The target was a DUF2493 domain-containing protein from Klosneuvirinae.

Target sequence: MVNEKHVGIVGYRDYHNYNEFCKIIKEWILKNGNIDMIISGGCKGTDTLAEKYAKENNIPIKLFLPDWDKYGDSAGPIRNKEIVNSSTHLIALPSKKSKGTYTTIQMAKKKKIPIMEKCID

Starting binder sequence: DEEEEEEEIIEEIEERMDGAKEAVDILVDAYLDDDDEEDKEERLERLLDQVTSLIEDVFRLFKEKAGNSYYSAGKYAGHVRYILDYVEERLNQ

Predicted starting complex, target first:
């Protein structure tokens, strides 16, 4: 029986090292198998790297964009809950300076989805 | 029409405040569910900063949209009190 892997990728907003990002994703694939869909928040940094990776590797991507007009600053946490709810697995790339990524990690832990957490600094 | 315009402004502010309440719930849950004792005081400070920022975001919307509406000012204050009471209750379990 084949289980599709819908992988949420979350992380630091100022993370721009694509070569390192690719190595991390390949490490995940070696351990877990192929990614069937990438789920991203559509923001800068890690989210942009995930979009680039999906495009270059012909992996479908699903975006959960923050609704800034409706929710203002609350859009981030609300959108991150949507990411977790749609993900079968999570790859989290926090910085030691991150605030929102750790909240997303806690949500994923509560839902007991597998998490690969790798601090990028 | 003055009445229709005021109702639309109230609805917009109410939507933003409902979002803030949902975000606060998410943030408080994440803080309380974290079993890591390391940096617990710093994480609490970050939670309180985040809650304050969300309240200020709604205040900026209120100032932009409501301006001189006395009714909207009272409604905003009531929502802020609700959020702060909720946070206090959750943290003092």
């Amino acid at each position: 029986m084949v289980n599709e892997k819908h992988v949420g990728i979350v992380g630091y907003r100022d993370y721009h090292n694509y070569n390192e990002f690719c190595k991390i994703i390949k490490e995940w694939i070696l351990k877990n198998g192929n990614i069937d869909m990438i789920i991203s928040g559509g923001c800068k940094g890690t989210d942009t790297l995930a979009e680039k990776y999906a495009k270059e590797n012909n992996i479908p991507i699903k975006l959960f964009l923050p609704d800034w007009d409706k929710y203002g600053d609350s859009a981030g946490p609300i959108r991150n809950k949507e990411i977790v709810n749609s993900s079968t697995h999570l790859i989290a790339l926090p910085s030691k300076k991150s605030k929102g990524t750790y909240t997303t990690i806690q949500m994923a832990k509560k839902k007991k989805i597998p998490i690969m957490e790798k601090c990028i600094d | 029409d003055e009445e229709e315009e005021e109702e639309e402004i109230i609805e917009e502010i109410e939507e933003r405040m409902d979002g803030a309440k949902e975000a606060v719930d998410i943030l408080v849950d994440a803080y309380l569910d974290d079993d890591d004792e390391e940096d617990k005081e710093e994480r609490l400070e970050r939670l309180l900063d985040q809650v304050t920022s969300l309240i200020e975001d709604v205040f900026r919307l209120f100032k932009e949209k409501a301006g001189n509406s006395y009714y909207s000012a009272g409604k905003y204050a009531g929502h802020v009190r609700y959020i702060l009471d909720y946070v206090e209750e959750r943290l003092n379990q």

All structures and outcomes reported here were computed, and they remain plausible predictions that no experiment has checked.

The first mutant, I26W+L27N, altered helix 1 of the starting binder, which served as the initial reference. Ile26 had rested against target Pro77, Ile78, Lys81 and Met107, and Leu27 against target Pro77. Predicted affinity fell sharply. No reliable binding mode emerged, perhaps because tryptophan crowded this largely nonpolar patch or asparagine was too polar for it.

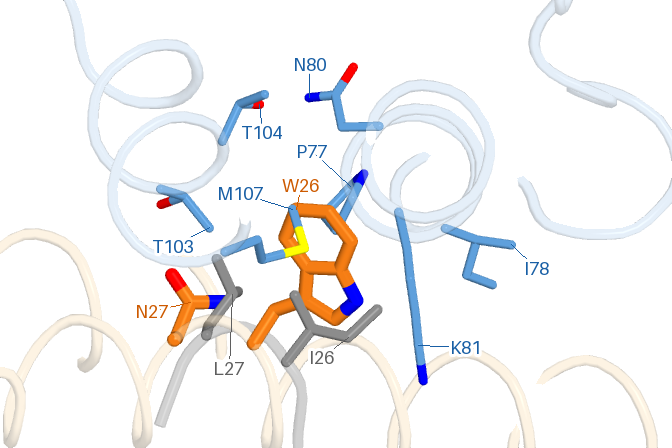
I26W+L27N overlaid on the earlier pose near target Pro77, Ile78, Lys81 and Met107, with old side chains in gray, new ones in orange and target residues in blue. The close-ups each come from a single predicted structure, whose polar contacts are dashed; the text follows the consensus of the predictions, so the two can differ.

D33A removed a helix 1 carboxylate that had formed a salt bridge with target Lys110. The mutant ranked higher and became the reference. Ala33 still touched Lys110, while binder Asp34 and Asp49 gained salt bridges to target Lys109 and Lys99, respectively. Target Thr103 gained a hydrogen bond from binder Gln50 and lost its contact with binder Ala30. The smaller side chain may have let both helices settle into better polar pairings.

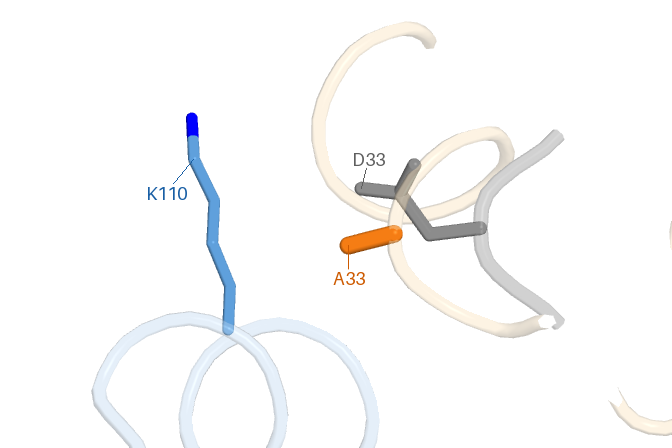
D33A beside target Lys110.

In helix 2, D57N neutralized an aspartate that lay against target Gly72 and Asp73, hydrogen-bonding to the Asp73 backbone despite their like charges. Predicted affinity fell. Asn57 kept the hydrogen bond but lost the Gly72 contact, suggesting that any relief from repulsion was outweighed by a poorer fit.

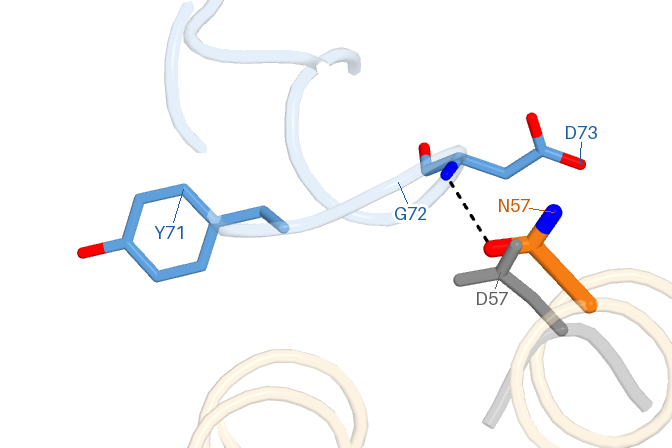
D57N with target Tyr71, Gly72 and Asp73.

L54P+D57T changed the same aspartate together with Leu54, which had contacted target Asp73 and Ser74. This mutant ranked far lower and could not be placed on the target with confidence. Proline probably disrupted helix 2, although its effect was not separated from that of threonine.

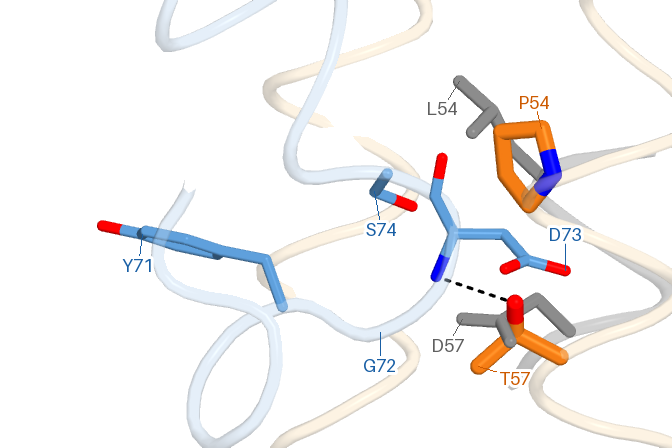
L54P+D57T near target Gly72, Asp73 and Ser74.

L54S replaced only the leucine facing target Asp73 and Ser74. Predicted affinity dropped steeply, and no dependable complex was obtained. Position 54 appeared to need nonpolar bulk even though its target neighbors were polar.

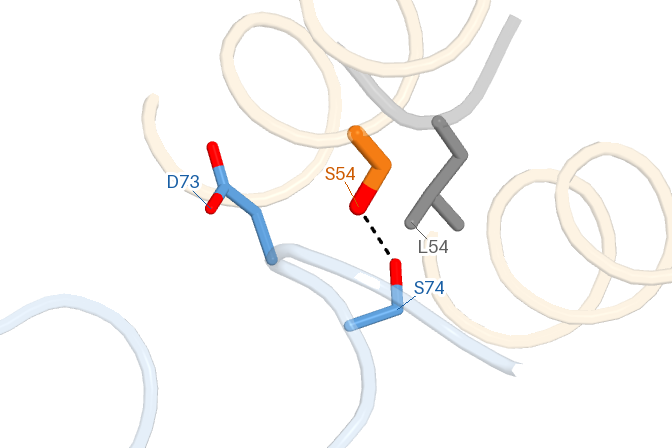
L54S next to target Asp73 and Ser74.

R16Y exchanged a helix 1 arginine that had hydrogen-bonded to the backbone of target Asp69 and Lys70 and lain along Tyr71 and Gly72. The mutant ranked far below the reference. Tyr16 retained only the Tyr71 contact, and interactions around target Gln106, Lys109 and Lys110 were rearranged. Tyrosine probably could not reproduce the way arginine donates hydrogen bonds to neighboring backbone carbonyls.

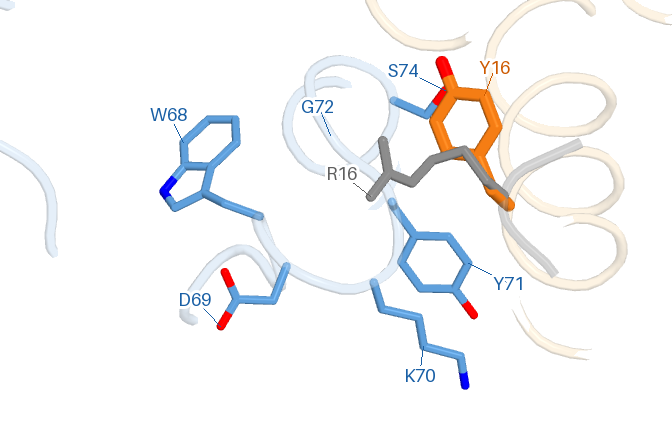
R16Y with target Asp69, Lys70, Tyr71 and Gly72.

A30Q lengthened a small helix 1 side chain that sat against target Gln106. A large fall in predicted affinity followed. The binder had no well-defined placement, possibly because glutamine did not fit where the two proteins approached closely.

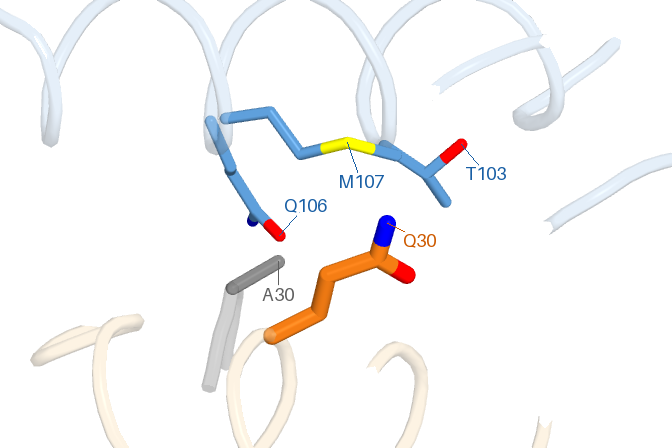
A30Q among target Thr103, Gln106 and Met107.

R43N+L54I combined two helix 2 substitutions, at an arginine that grazed target Gln106 and the leucine beside target Asp73 and Ser74. Predicted affinity rose, and both were carried into the reference. Asn43 lightly touched target Tyr102 and Gln106, and Ile54 kept the Ser74 contact. Binder Arg46 gained a hydrogen bond to the backbone of target Ser98, while binder Arg16 and Asp49 added packing against target Lys70 and Lys99, respectively. Isoleucine presumably preserved the necessary bulk, but neither substitution could be credited alone.

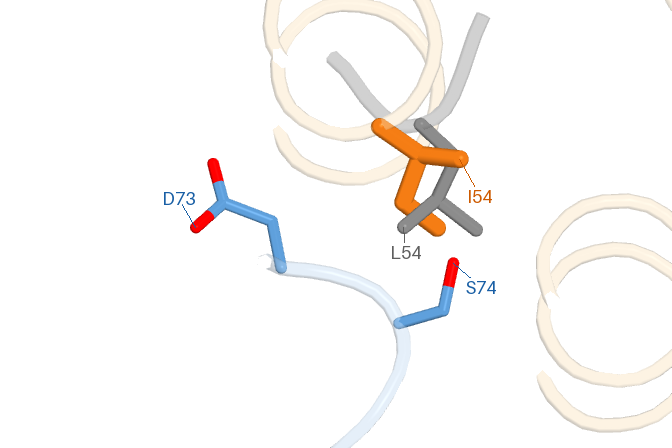
L54I beside target Asp73 and Ser74.

D29I replaced a helix 1 aspartate in marginal contact with target Lys110. The mutant ranked lower. Ile29 made fuller contact with the lysine, so packing did not explain the result; a longer-range charge attraction may have been lost.

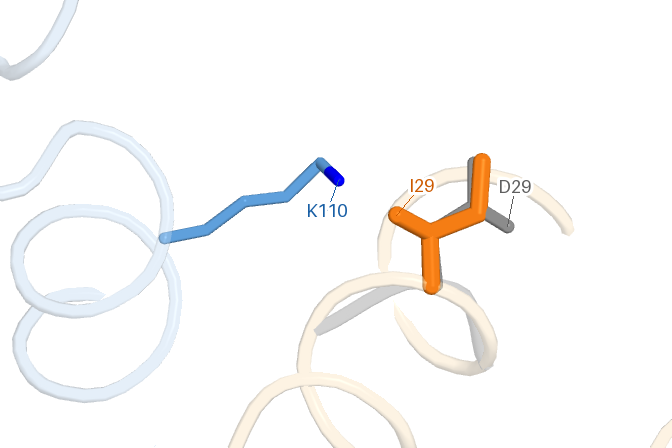
D29I next to target Lys110.

A30V added branching to the alanine, which now only brushed target Thr103, Gln106 and Met107. Predicted affinity fell substantially. Val30 pressed against those residues, but binder Asp34 lost its salt bridge to target Lys109, and binder Ile54 lost contact with target Ser74. The added volume probably wedged the surfaces apart.

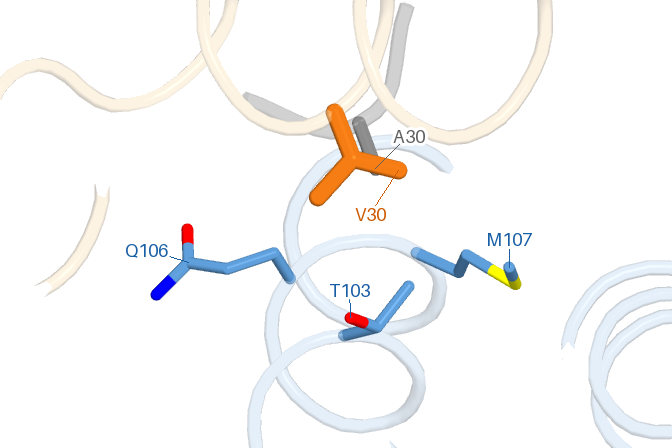
A30V facing target Thr103, Gln106 and Met107.

R16Q shortened and neutralized the arginine that engaged the target from Asp69 to Gly72. It ranked below the reference. Gln16 scarcely reached target Lys70, and the backbone hydrogen bonds disappeared. As with tyrosine, this suggested a need for the reach and guanidinium group of arginine.

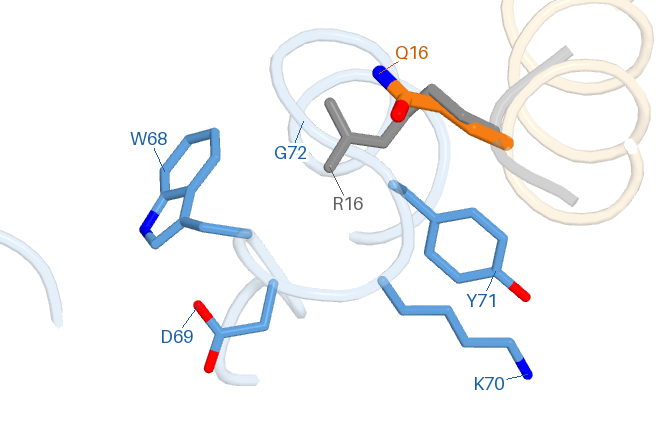
R16Q near target Asp69, Lys70, Tyr71 and Gly72.

E22F put an aromatic ring in place of a helix 1 glutamate that leaned on target Ile78. Predicted affinity rose, making this mutant the reference. Phe22 maintained the contact, and binder Ala23 now also met Ile78. A nonpolar ring was likely a better partner for isoleucine than a charged side chain had been.

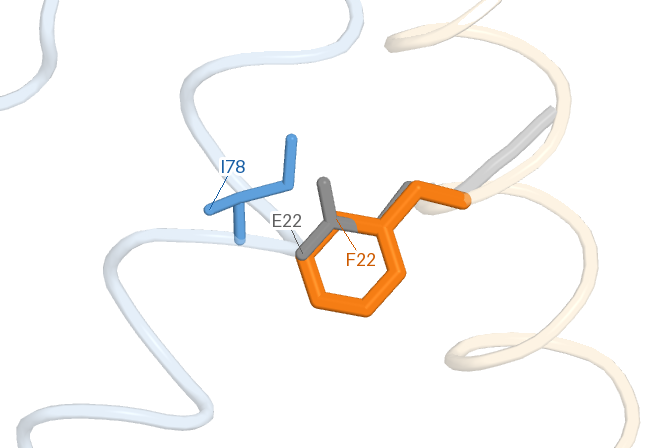
E22F beside target Ile78.

G19N+L27W enlarged two helix 1 residues. Gly19 had skimmed target Tyr71, Ser74 and Ile78, and Leu27 had rested on target Pro77 and Thr103. The pair ranked far lower, with no credible bound arrangement. Either larger side chain could have obstructed the approach of the helix.

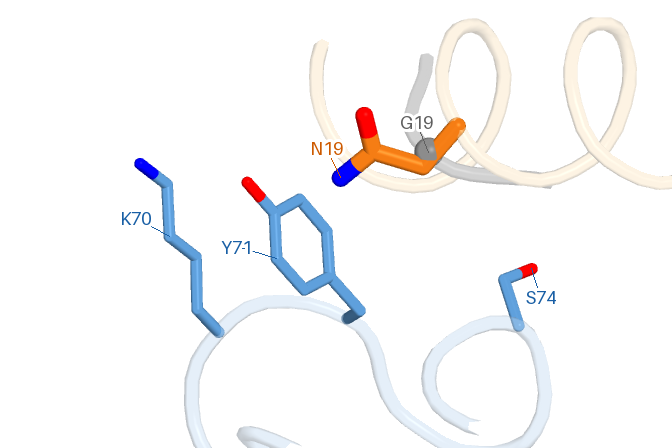
G19N with target Lys70, Tyr71 and Ser74.

Q50I replaced a helix 2 glutamine that contacted target Lys99 and hydrogen-bonded to target Thr103. Predicted affinity was essentially unchanged, and the reference was retained. Ile50 kept only the Lys99 contact. New packing of binder Ala30 against target Gln106 and Met107, and of binder Asn43 against Gln106, may have offset the missing hydrogen bond.

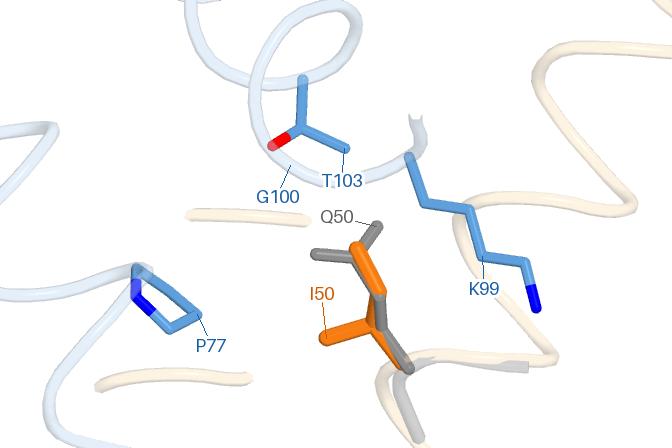
Q50I among target Pro77, Lys99, Gly100 and Thr103.

D34E+R46K conserved charge at both positions. Asp34, in a binder loop, had formed a hydrogen bond with target Gln106 and a salt bridge with Lys109. Arg46, in helix 2, had bonded to the backbone of target Ser98 and lain against Lys99 and Tyr102. Predicted affinity fell sharply. Glu34 retained only the salt bridge, Lys46 made just glancing contacts, and binder Gln50 lost its packing against target Lys99. Side-chain geometry seemed to matter beyond charge at one or both sites.

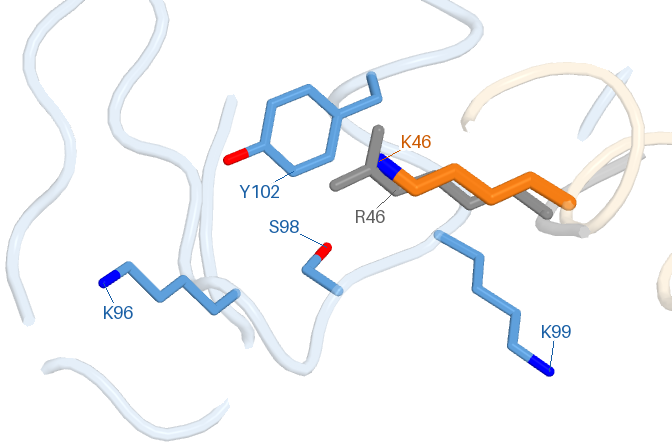
R46K near target Ser98, Lys99 and Tyr102.

A30I+R60K changed the alanine bordering target Thr103, Gln106 and Met107, along with a helix 2 arginine salt-bridged to target Asp73. The mutant ranked much lower. Ile30 met Gln106 and Met107, but Lys60 had no lasting partner, and binder Ile26, Leu27 and Asp34 all lost packing. Crowding at position 30 and the missing salt bridge may both have contributed.

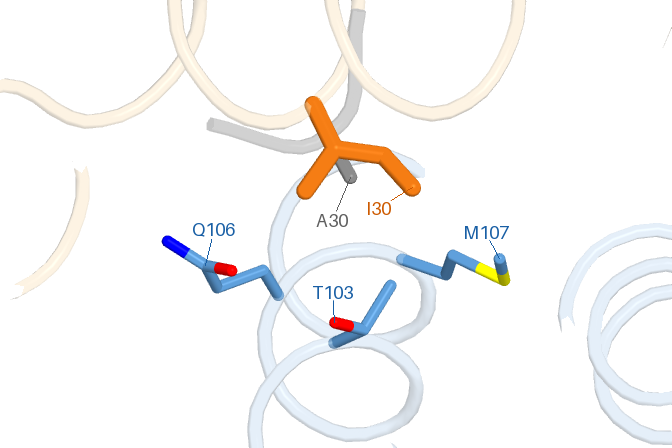
A30I with target Thr103, Gln106 and Met107.

A30L+I54A enlarged the same alanine and trimmed the isoleucine that touched target Ser74. Predicted affinity fell far below that of the reference. Leu30 contacted target Gln106 and Met107, whereas Ala54 disengaged. Binder Gln50 gained a hydrogen bond to Ser74, but binder Ala23 separated from target Ile78, and binder Leu27 from target Pro77 and Thr103. The result was consistent with excess volume at position 30 and too little at position 54.

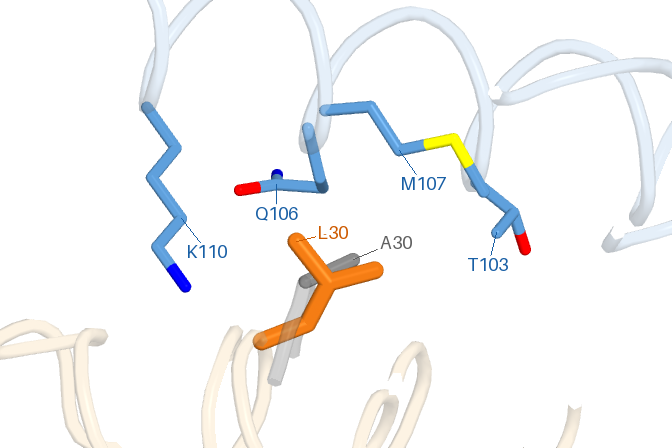
A30L near target Thr103, Gln106, Met107 and Lys110.

E3L altered a glutamate early in helix 1 that had no persistent contact with the target. The ranking stayed about level, and the substitution was not kept. Leu3 also remained outside the interface, which probably explained the lack of effect.

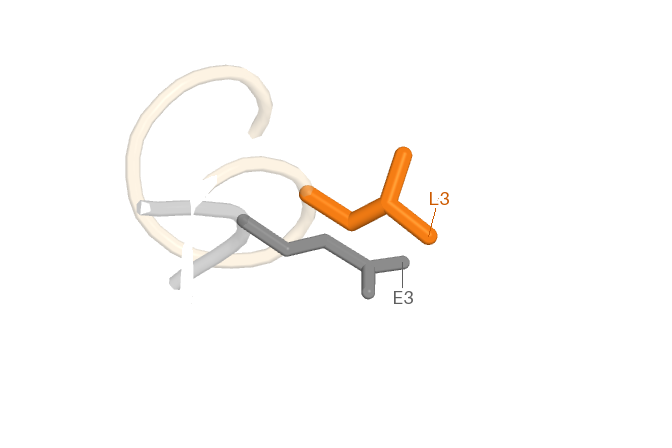
E3L, with no target residue close enough to be drawn.

E7R+M17V changed two other helix 1 residues that did not steadily engage the target. Predicted affinity held roughly constant, leaving the reference in place. Neither new side chain found a target partner, suggesting that these positions contributed little to recognition.

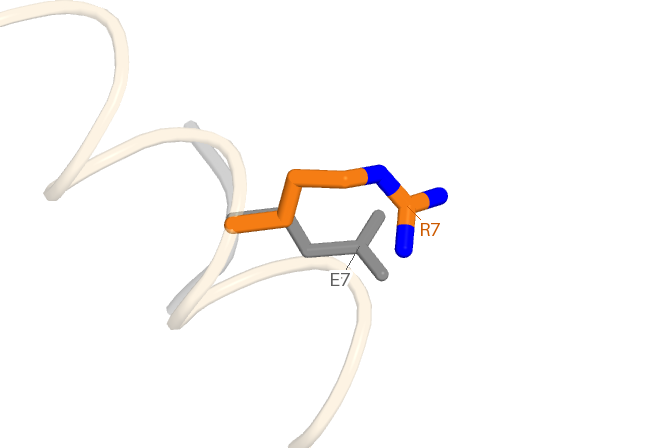
E7R, with no target residue within drawing range.

The best design overall carried E22F+D33A+R43N+L54I. It ranked far higher than the starting binder, and its interface was predicted with confidence.

Final binder sequence: DEEEEEEEIIEEIEERMDGAKFAVDILVDAYLADDDEEDKEENLERLLDQVTSIIEDVFRLFKEKAGNSYYSAGKYAGHVRYILDYVEERLNQ

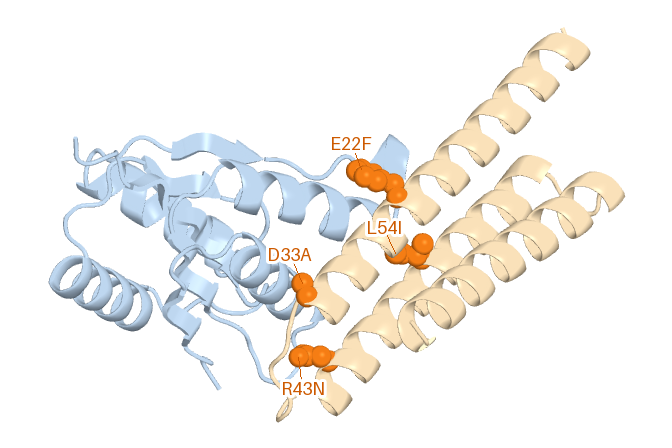
The final complex, with the target in pale blue, the binder in pale orange and side chains that differ from the start as orange spheres.

Taken together, the predictions favored a nonpolar face on binder helix 1, with Phe22, Ala23, Ile26 and Leu27 covering the patch around target Pro77, Ile78 and Met107. They preferred alanine at binder position 30, close to target Gln106, and alanine over aspartate at position 33. On helix 2, they favored a bulky aliphatic residue, isoleucine or leucine, at position 54 against target Ser74.

Around this patch, the favored contacts were polar. Binder Arg16 engaged the backbone of target Asp69 and Lys70, and binder Ser53, Asp57 and Arg60 surrounded target Asp73. Binder Arg46 and Asp49 held the target loop at Ser98 and Lys99, while binder Asp34 paired with target Gln106 and Lys109. Of these, only Arg16 and Asp57 were tested individually.

The predictions argued against enlarging binder Ala30, replacing Arg16, removing the charge of Asp29 or Asp57, or placing a small or helix-breaking residue at position 54. Paired substitutions also cautioned against added bulk at positions 19, 26 and 27, and against assuming that residues of the same charge were interchangeable.